# Side-chain swaps in a nanobody against a phage tail collar domain-containing protein

The binder covers a short helical stretch of the target, the loop that follows it, and the aromatic residues at the end of the chain. The target is a phage tail collar domain-containing protein, of which this sequence may be a single domain, and the binder is a 120-residue nanobody. All structures and binding effects described here come from prediction, and none is measured.

Target sequence: MEDYIGVIEQWAGHRCPEYFMFCEGQTLSIKNHEALFSIIGTLYGGDGRENFKLPDLRPSNHDWGNGPRYMICINGLYPDFF

Starting nanobody: QVQLQESGGGLVQAGGSLRLSCAASGSISVILIMGWYRQAPGKQRELVAAILTLGLTKYANSVKGRFTISRDNAANTVYLQMNSLKPEDTAVYYCNVRAQLGGEPPQHYWGQGTQVTVSS

In silico complex, binder last:
Amino acid sequence: MEDYIGVIEQWAGHRCPEYFMFCEGQTLSIKNHEALFSIIGTLYGGDGRENFKLPDLRPSNHDWGNGPRYMICINGLYPDFF
Amino acid sequence: QVQLQESGGGLVQAGGSLRLSCAASGSISVILIMGWYRQAPGKQRELVAAILTLGLTKYANSVKGRFTISRDNAANTVYLQMNSLKPEDTAVYYCNVRAQLGGEPPQHYWGQGTQVTVSS
Repeated sequence: MEDYIGVIEQWAGHRCPEYFMFCEGQTLSIKNHEALFSIIGTLYGGDGRENFKLPDLRPSNHDWGNGPRYMICINGLYPDFF
Repeated sequence: QVQLQESGGGLVQAGGSLRLSCAASGSISVILIMGWYRQAPGKQRELVAAILTLGLTKYANSVKGRFTISRDNAANTVYLQMNSLKPEDTAVYYCNVRAQLGGEPPQHYWGQGTQVTVSS
């Protein structure tokens, strides 16, 4: 079963699940992530022409290391904006 | 500020075709979604078709195979080619865009609507 594209969840495992990415401020191409771009636009950065950014939800302090991480659904159900 | 200029509506016989267009203008940073909705008298407004920046599309089941949405990004214009029209397609058709006007969150903007009437 698919989650909604753009939903943010915490994940306790080491490897990010299929259809998610960890929220670490990555720059994504619009070409490859058009559905997610239509949801968040350039709210977290990017040029809005070729790329955009994910949120960066990493802890500011690295002393705690391996706690659960935030991940965003990049492929799944398209939210109903209609 | 966003302005949506719709055109192409009118009266057509069942089985005929119409092409709607909607041009978006104003202080727009990025247009994320362009689409068409329709509302018949006494009914709820419903999605007809939407298209994303690079051409990913969604259609209402009632129009699949008959309607085609397309987009000209250079002109900030969306089109709806409506073929094999039926009387039940009669409605006011509204252009909608999801856009950002700068660093603000995306918002939806609506056109004033254009009437499509399909006679039997």

Numbering is sequential along each chain and follows no antibody scheme. At the start, the binder's CDR1 lies against target Phe37, Ser38, Gly41 and Phe81, and CDR2 meets the helical residues Ile30, Lys31 and Glu34. CDR3 reaches from target Ser38 to Leu43, while framework and CDR2 residues surround target Phe82. Each candidate is made from, and compared with, the best design so far, called the template. Swaps are always in the binder.

## 1. Gly55Ser

Gly55, in CDR2, hydrogen-bonds through its backbone to target Glu34. With serine here, the modelled interaction gets stronger, and the candidate becomes the template.

Ser55 keeps that bond, binder Leu56 adds a backbone bond to the same glutamate, and binder Thr53 now packs against target Ile30 and Phe37. Serine is less flexible than glycine and may steady the loop around Glu34.

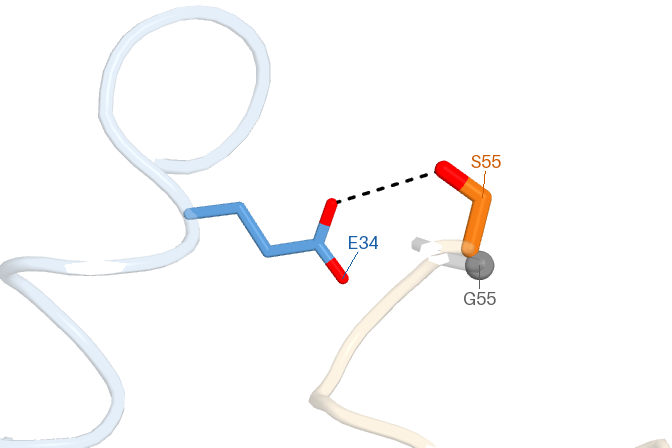
Gly55Ser beside target Glu34, with the old residue in gray, the new one in orange and target residues in blue. These views use one predicted model apiece and draw its polar contacts as dashes; the text counts only contacts that most of the models share.

## 2. Ile33Pro

In the template, Ile33 of CDR1 rests on target Ser38 and Phe82. The swap to proline is predicted to be severely damaging and is dropped.

Pro33 touches the same residues, and binder Leu52 gains target Ala35. However, binder Thr53 leaves target Ile30, and binder Lys58 leaves Phe82. Proline restricts the backbone and lacks an amide hydrogen, so it may distort the support for neighboring CDR2.

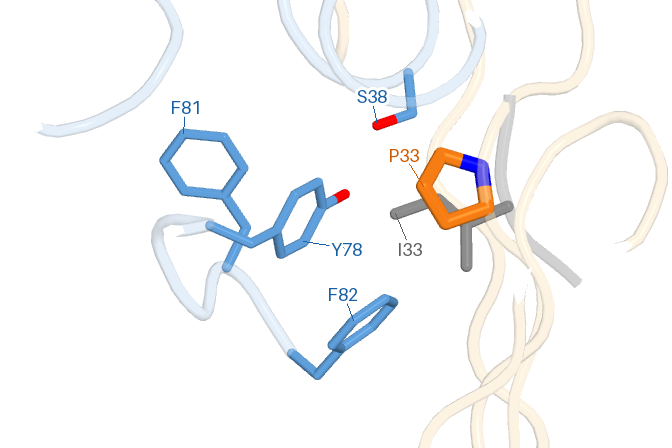
Ile33Pro with target Ser38, Tyr78, Phe81 and Phe82.

## 3. Leu54Phe

Leu54 of CDR2 packs on target Ile30, Lys31 and Glu34, and its backbone bonds to Glu34. The phenylalanine candidate ranks higher and is carried forward.

Phe54 has the same partners, although binder Thr53 loses its backbone bond to Glu34 and its contact with target Phe37. The broad ring probably covers the isoleucine and the nonpolar stems of the lysine and glutamate more fully.

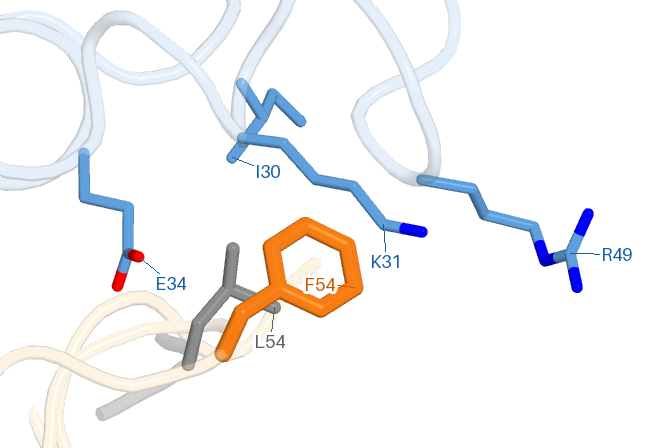
Leu54Phe with target Ile30, Lys31, Glu34 and Arg49.

## 4. Val30Ala and Ala50Gly

Val30 in CDR1 contacts target Phe37 and Gly48, while Ala50 in CDR2 contacts target Phe82. Shortening both is predicted to be advantageous, and the pair joins Ser55 and Phe54 in the template.

Ala30 and Gly50 only graze those partners, but a backbone hydrogen bond appears from binder framework residue Asn73 to target Arg49. Less bulk may let the proteins settle together more closely. Neither swap is tried alone, so the credit cannot be divided.

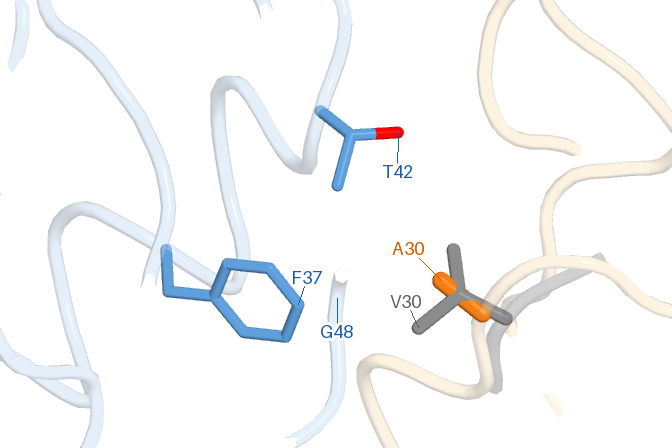
Val30Ala with target Phe37, Thr42 and Gly48.

## 5. Thr53Ser

Thr53, in CDR2, leans on target Ile30. Serine leaves predicted affinity about the same, and the template retains threonine.

Ser53 makes only glancing contact with target Ile30, Glu34 and Phe37. The packing supplied by threonine's methyl group seems to contribute little.

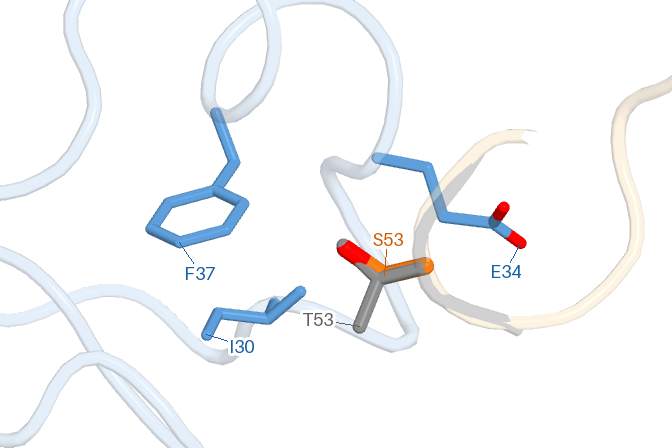
Thr53Ser with target Ile30, Glu34 and Phe37.

## 6. Pro105Ile

Pro105 of CDR3 scarcely reaches target Leu43. Isoleucine is predicted to be tolerated, without a clear gain, and is not adopted.

Ile105 makes equally faint contact with Leu43. The position probably lies too near the edge of the interface for a larger hydrophobic group to be buried.

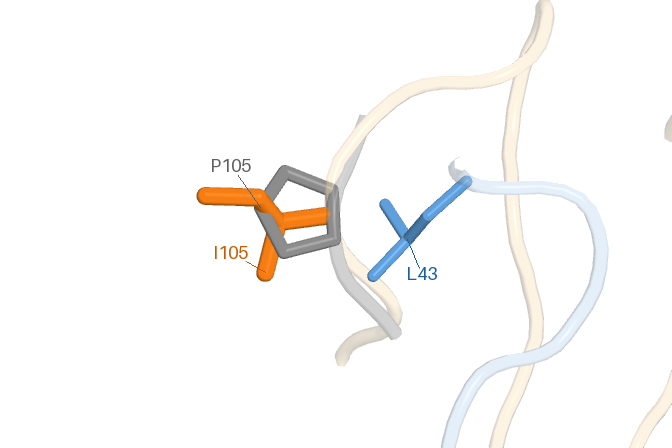
Pro105Ile beside target Leu43.

## 7. Ala30Asp

Ala30 of CDR1 lightly touches target Phe37 and Gly48. With aspartate, the modelled interaction gets weaker, so alanine stays.

Asp30 forms a hydrogen bond to target Thr42, but binder Gln100 loses its own bond to that residue, and the link from binder Asn73 to target Arg49 disappears. The carboxylate appears to displace an existing partner, and its charge may be unwelcome near target Asp47.

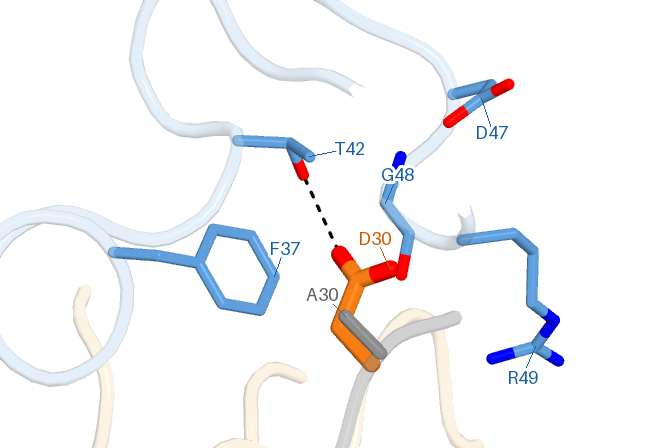
Ala30Asp with target Phe37, Thr42, Asp47, Gly48 and Arg49.

## 8. Leu52Phe and Arg98Lys

Leu52 of CDR2 sits among target Glu34, Ala35, Ser38 and Phe82. Arg98 of CDR3 bonds to the backbone of target Ser38 and packs on Phe81. The double swap is inferior by the score and is set aside.

Phe52 trades Phe82 for target Tyr78 and Phe81, while Lys98 keeps the Ser38 bond but loses Phe81. Binder His108 gains Phe82, whereas binder Lys58 loses both that ring and a salt bridge to target Asp80. The Asn73 bond to target Arg49 also goes. Packing around the target's terminal rings seems disturbed, but this candidate alone cannot show which swap is responsible.

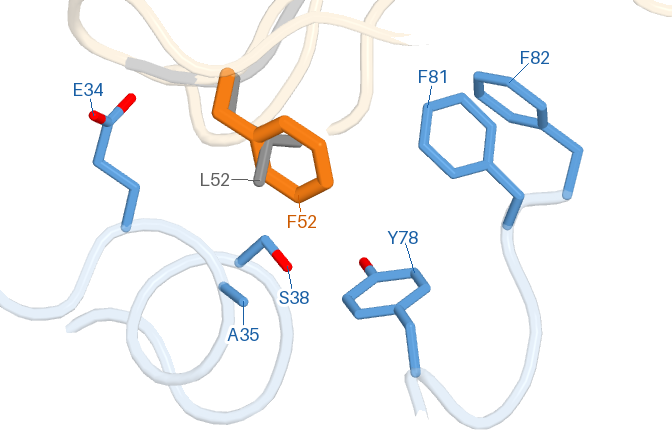
Leu52Phe with target Glu34, Ala35, Ser38, Tyr78, Phe81 and Phe82.

## 9. Phe54Asn

Phe54 covers target Ile30, Lys31 and Glu34 and has a backbone bond to Glu34. Predicted affinity is lower with asparagine, and the template is unchanged.

Asn54 holds on to Glu34 but reaches neither Ile30 nor Lys31. Binder Thr53 regains target Phe37, while binder Asn73 loses target Arg49. A small polar side chain probably leaves exposed the nonpolar patch that the ring covers.

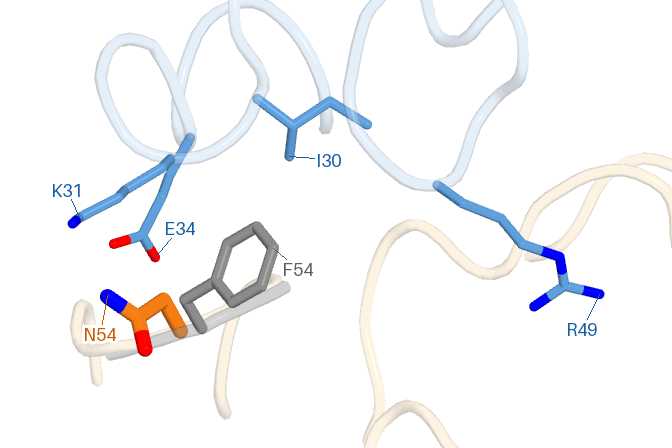
Phe54Asn with target Ile30, Lys31, Glu34 and Arg49.

## 10. Leu52Phe and Pro105Ile

Leu52 packs on target Glu34, Ala35, Ser38 and Phe82, and Pro105 brushes target Leu43. This combination ranks about level with the template and does not replace it.

Phe52 keeps leucine's partners and adds target Tyr78, while Ile105 remains peripheral. Binder Arg98 gains a bond to the backbone of target Ile39, and binder Tyr37 exchanges its bond to Phe82 for packing. Binder Ile33 and Phe54 lose packing on target Ser38 and Glu34, respectively. Since Pro105Ile is neutral alone, phenylalanine seems acceptable at 52, which points to Arg98Lys as the likelier problem in candidate 8.

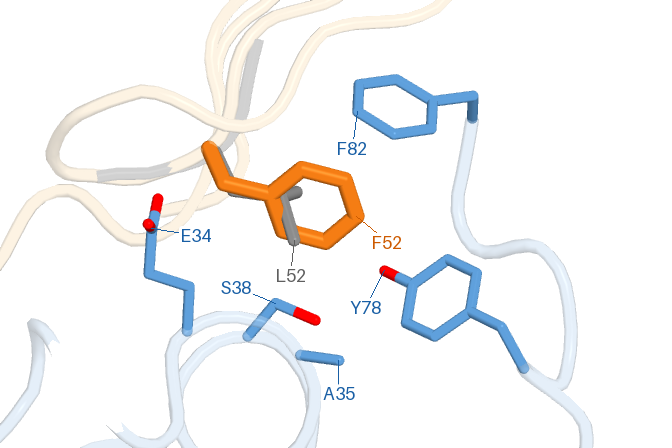
Leu52Phe with target Glu34, Ala35, Ser38, Tyr78 and Phe82.

## 11. Gly50Ser

Gly50 of CDR2 makes marginal contact with target Phe82. The serine candidate ranks lower, and glycine remains.

Ser50 finds no stable partner on the target. Binder Leu52 and Lys58 both lose Phe82, and binder Tyr37 packs on it instead of bonding to its backbone. Even a small side chain may push this ring out of position.

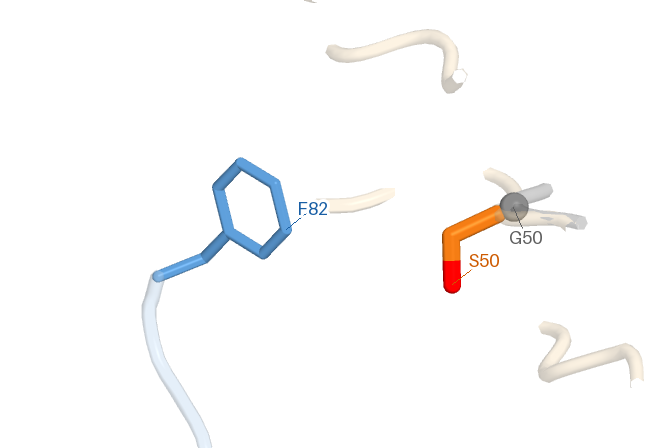
Gly50Ser beside target Phe82.

## 12. Phe54Arg

The ring of Phe54 lies across target Ile30, Lys31 and Glu34. Replacing it with arginine is predicted to be damaging, and the swap is discarded.

Arg54 retains the backbone bond and packing with Glu34, adds a salt bridge to it, and bonds to the backbone of Lys31. Binder Leu52 and Thr53 also pick up target Tyr78 and Phe37, respectively. Packing on Ile30 and Lys31 is lost, however, as with asparagine. The new polar contacts, which compete with water, apparently do not compensate.

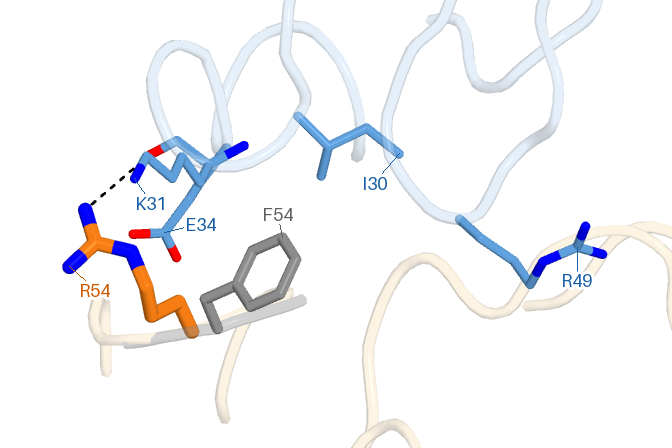
Phe54Arg with target Ile30, Lys31, Glu34 and Arg49.

## 13. Gly50Met

Gly50 borders target Phe82 with hardly any contact. With methionine in its place, the modelled interaction gets weaker, and the template stands.

Met50 does pack on Phe82, but binder Ile33 and Leu52 no longer do, and binder Tyr37 loses its bond to the Phe82 backbone. The long side chain seems to take up space that the ring needs to reach its other partners.

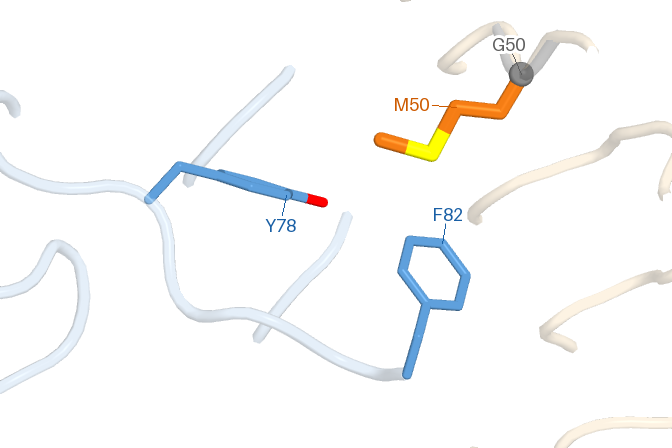
Gly50Met with target Tyr78 and Phe82.

## 14. Ile33Arg

Ile33 of CDR1 now contacts target Ser38, Phe81 and Phe82. Predicted affinity is far lower with arginine, so isoleucine is kept.

Arg33 bonds to target Tyr78 and still touches Phe82, but gives up Ser38 and Phe81. Binder Tyr37, Asn73 and His108 lose their hydrogen bonds to target Phe82, Arg49 and Phe81, respectively. A long, charged residue probably fits poorly in this largely nonpolar center of the interface.

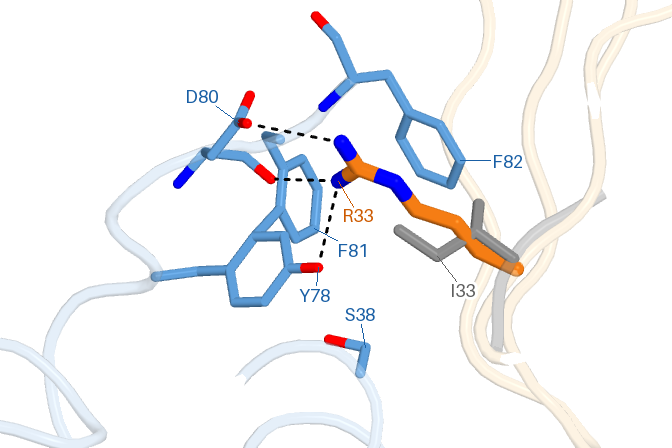
Ile33Arg with target Ser38, Tyr78, Asp80, Phe81 and Phe82.

## 15. Gly50Glu

Gly50 again is the site, just within reach of target Phe82. The glutamate candidate is markedly inferior by the score and is not kept.

Glu50 has no lasting target contact. Binder Ile33 loses both Phe81 and Phe82, and the Tyr37 bond to Phe82 breaks, although binder His108 gains packing on that ring. Crowding would explain all the losses at position 50, and a negative charge beside the aromatic rings may make this one larger.

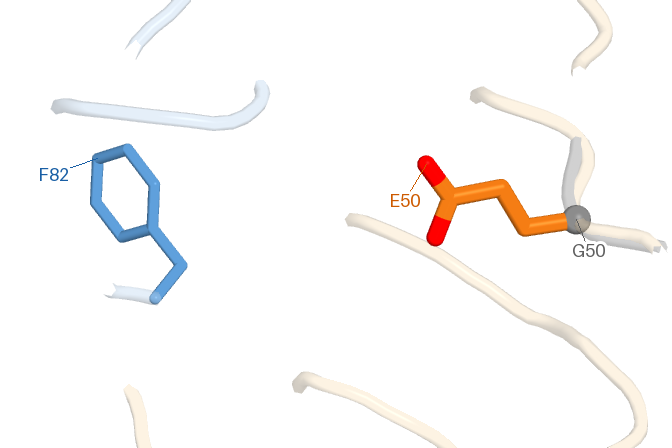
Gly50Glu beside target Phe82.

## 16. Ser29Gly and Leu52Gln

Ser29 of CDR1 grazes target Asp47, and Leu52 nestles against target Glu34, Ala35, Ser38 and Phe82. Together the swaps rank much lower, and neither is carried forward.

Gly29 has no consistent contact. Gln52 keeps Glu34 and Phe82 and bonds to the backbone of Ala35, but no longer packs on Ala35 or Ser38. A polar amide in this hydrophobic position is a plausible cause, though added CDR1 flexibility from glycine could also contribute.

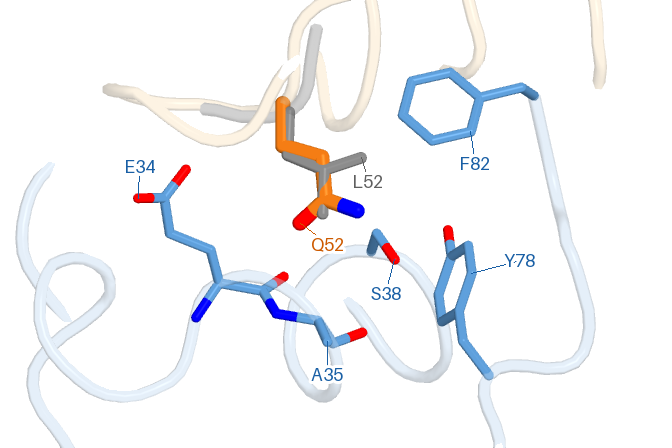
Leu52Gln with target Glu34, Ala35, Ser38, Tyr78 and Phe82.

## 17. Leu32Ile and Leu56Phe

Leu32 of CDR1 spans target Phe37, Ser38 and Gly41. Leu56 of CDR2 packs on target Glu34 and bonds to it through the backbone. The modelled interaction gets weaker with this pair, leaving the template as it is.

Ile32 loses Gly41, while Phe56 keeps Glu34 and adds target Tyr78 and Phe82. In CDR3, Gln100 loses packing on target Gly41, and Arg98 and His108 lose bonds to the backbone of target Ser38 and Phe81, respectively. Either swap may shift the binder enough to loosen CDR3.

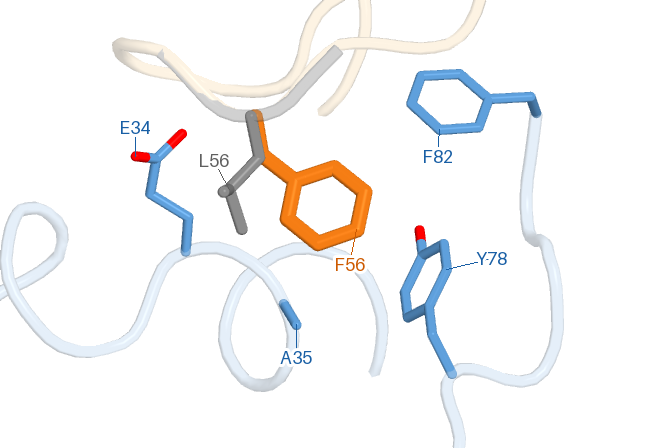
Leu56Phe with target Glu34, Ala35, Tyr78 and Phe82.

## The final design and what the target wants

Candidate 4 is the best overall, combining Val30Ala, Ala50Gly, Leu54Phe and Gly55Ser. It ranks far above the starting nanobody, and its interface is predicted with confidence.

Final nanobody: QVQLQESGGGLVQAGGSLRLSCAASGSISAILIMGWYRQAPGKQRELVAGILTFSLTKYANSVKGRFTISRDNAANTVYLQMNSLKPEDTAVYYCNVRAQLGGEPPQHYWGQGTQVTVSS

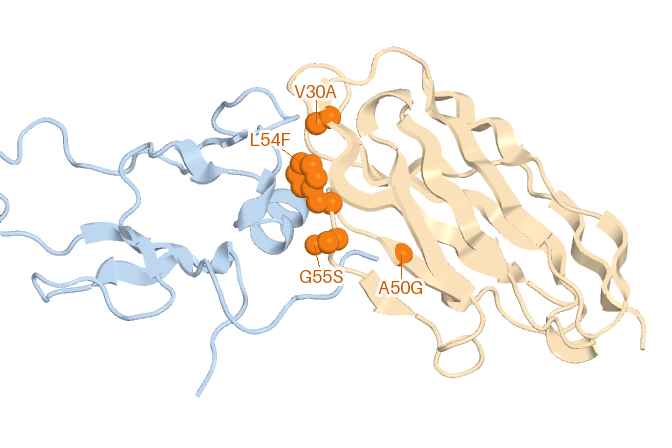
The whole final complex, with the target in pale blue, the binder in pale orange and side chains that differ from the start as orange spheres.

The predictions favor a CDR2 that surrounds target Glu34 with backbone hydrogen bonds from binder positions 54 to 56, joined in the final model by the Ser55 side chain. Position 54 does best with a broad hydrophobic ring over target Ile30 and Lys31. Binder Leu32, Ile33 and Leu52 provide nonpolar packing around target Phe37, Ser38, Phe81 and Phe82, with phenylalanine apparently tolerated at 52. Small residues are favored at 30 and 50, with glycine at 50 seemingly leaving room for Phe82.

Polar contacts complete the modelled interface. Binder Tyr37, Arg98 and His108 bond to the target backbone at Phe82, Ser38 and Phe81, respectively. Binder Lys58 pairs with target Asp80, Gln100 with target Thr42, and the Asn73 backbone with target Arg49. Positions 53 and 105 appear indifferent to the swaps tried.

The predictions argue most strongly against proline or arginine at 33, glutamate at 50 and, less certainly, glutamine at 52. They also disfavor aspartate at 30, serine or methionine at 50, and polar replacements at 54. On this surface, a new hydrogen bond or salt bridge is not expected to improve binding when it costs existing packing or displaces another bond.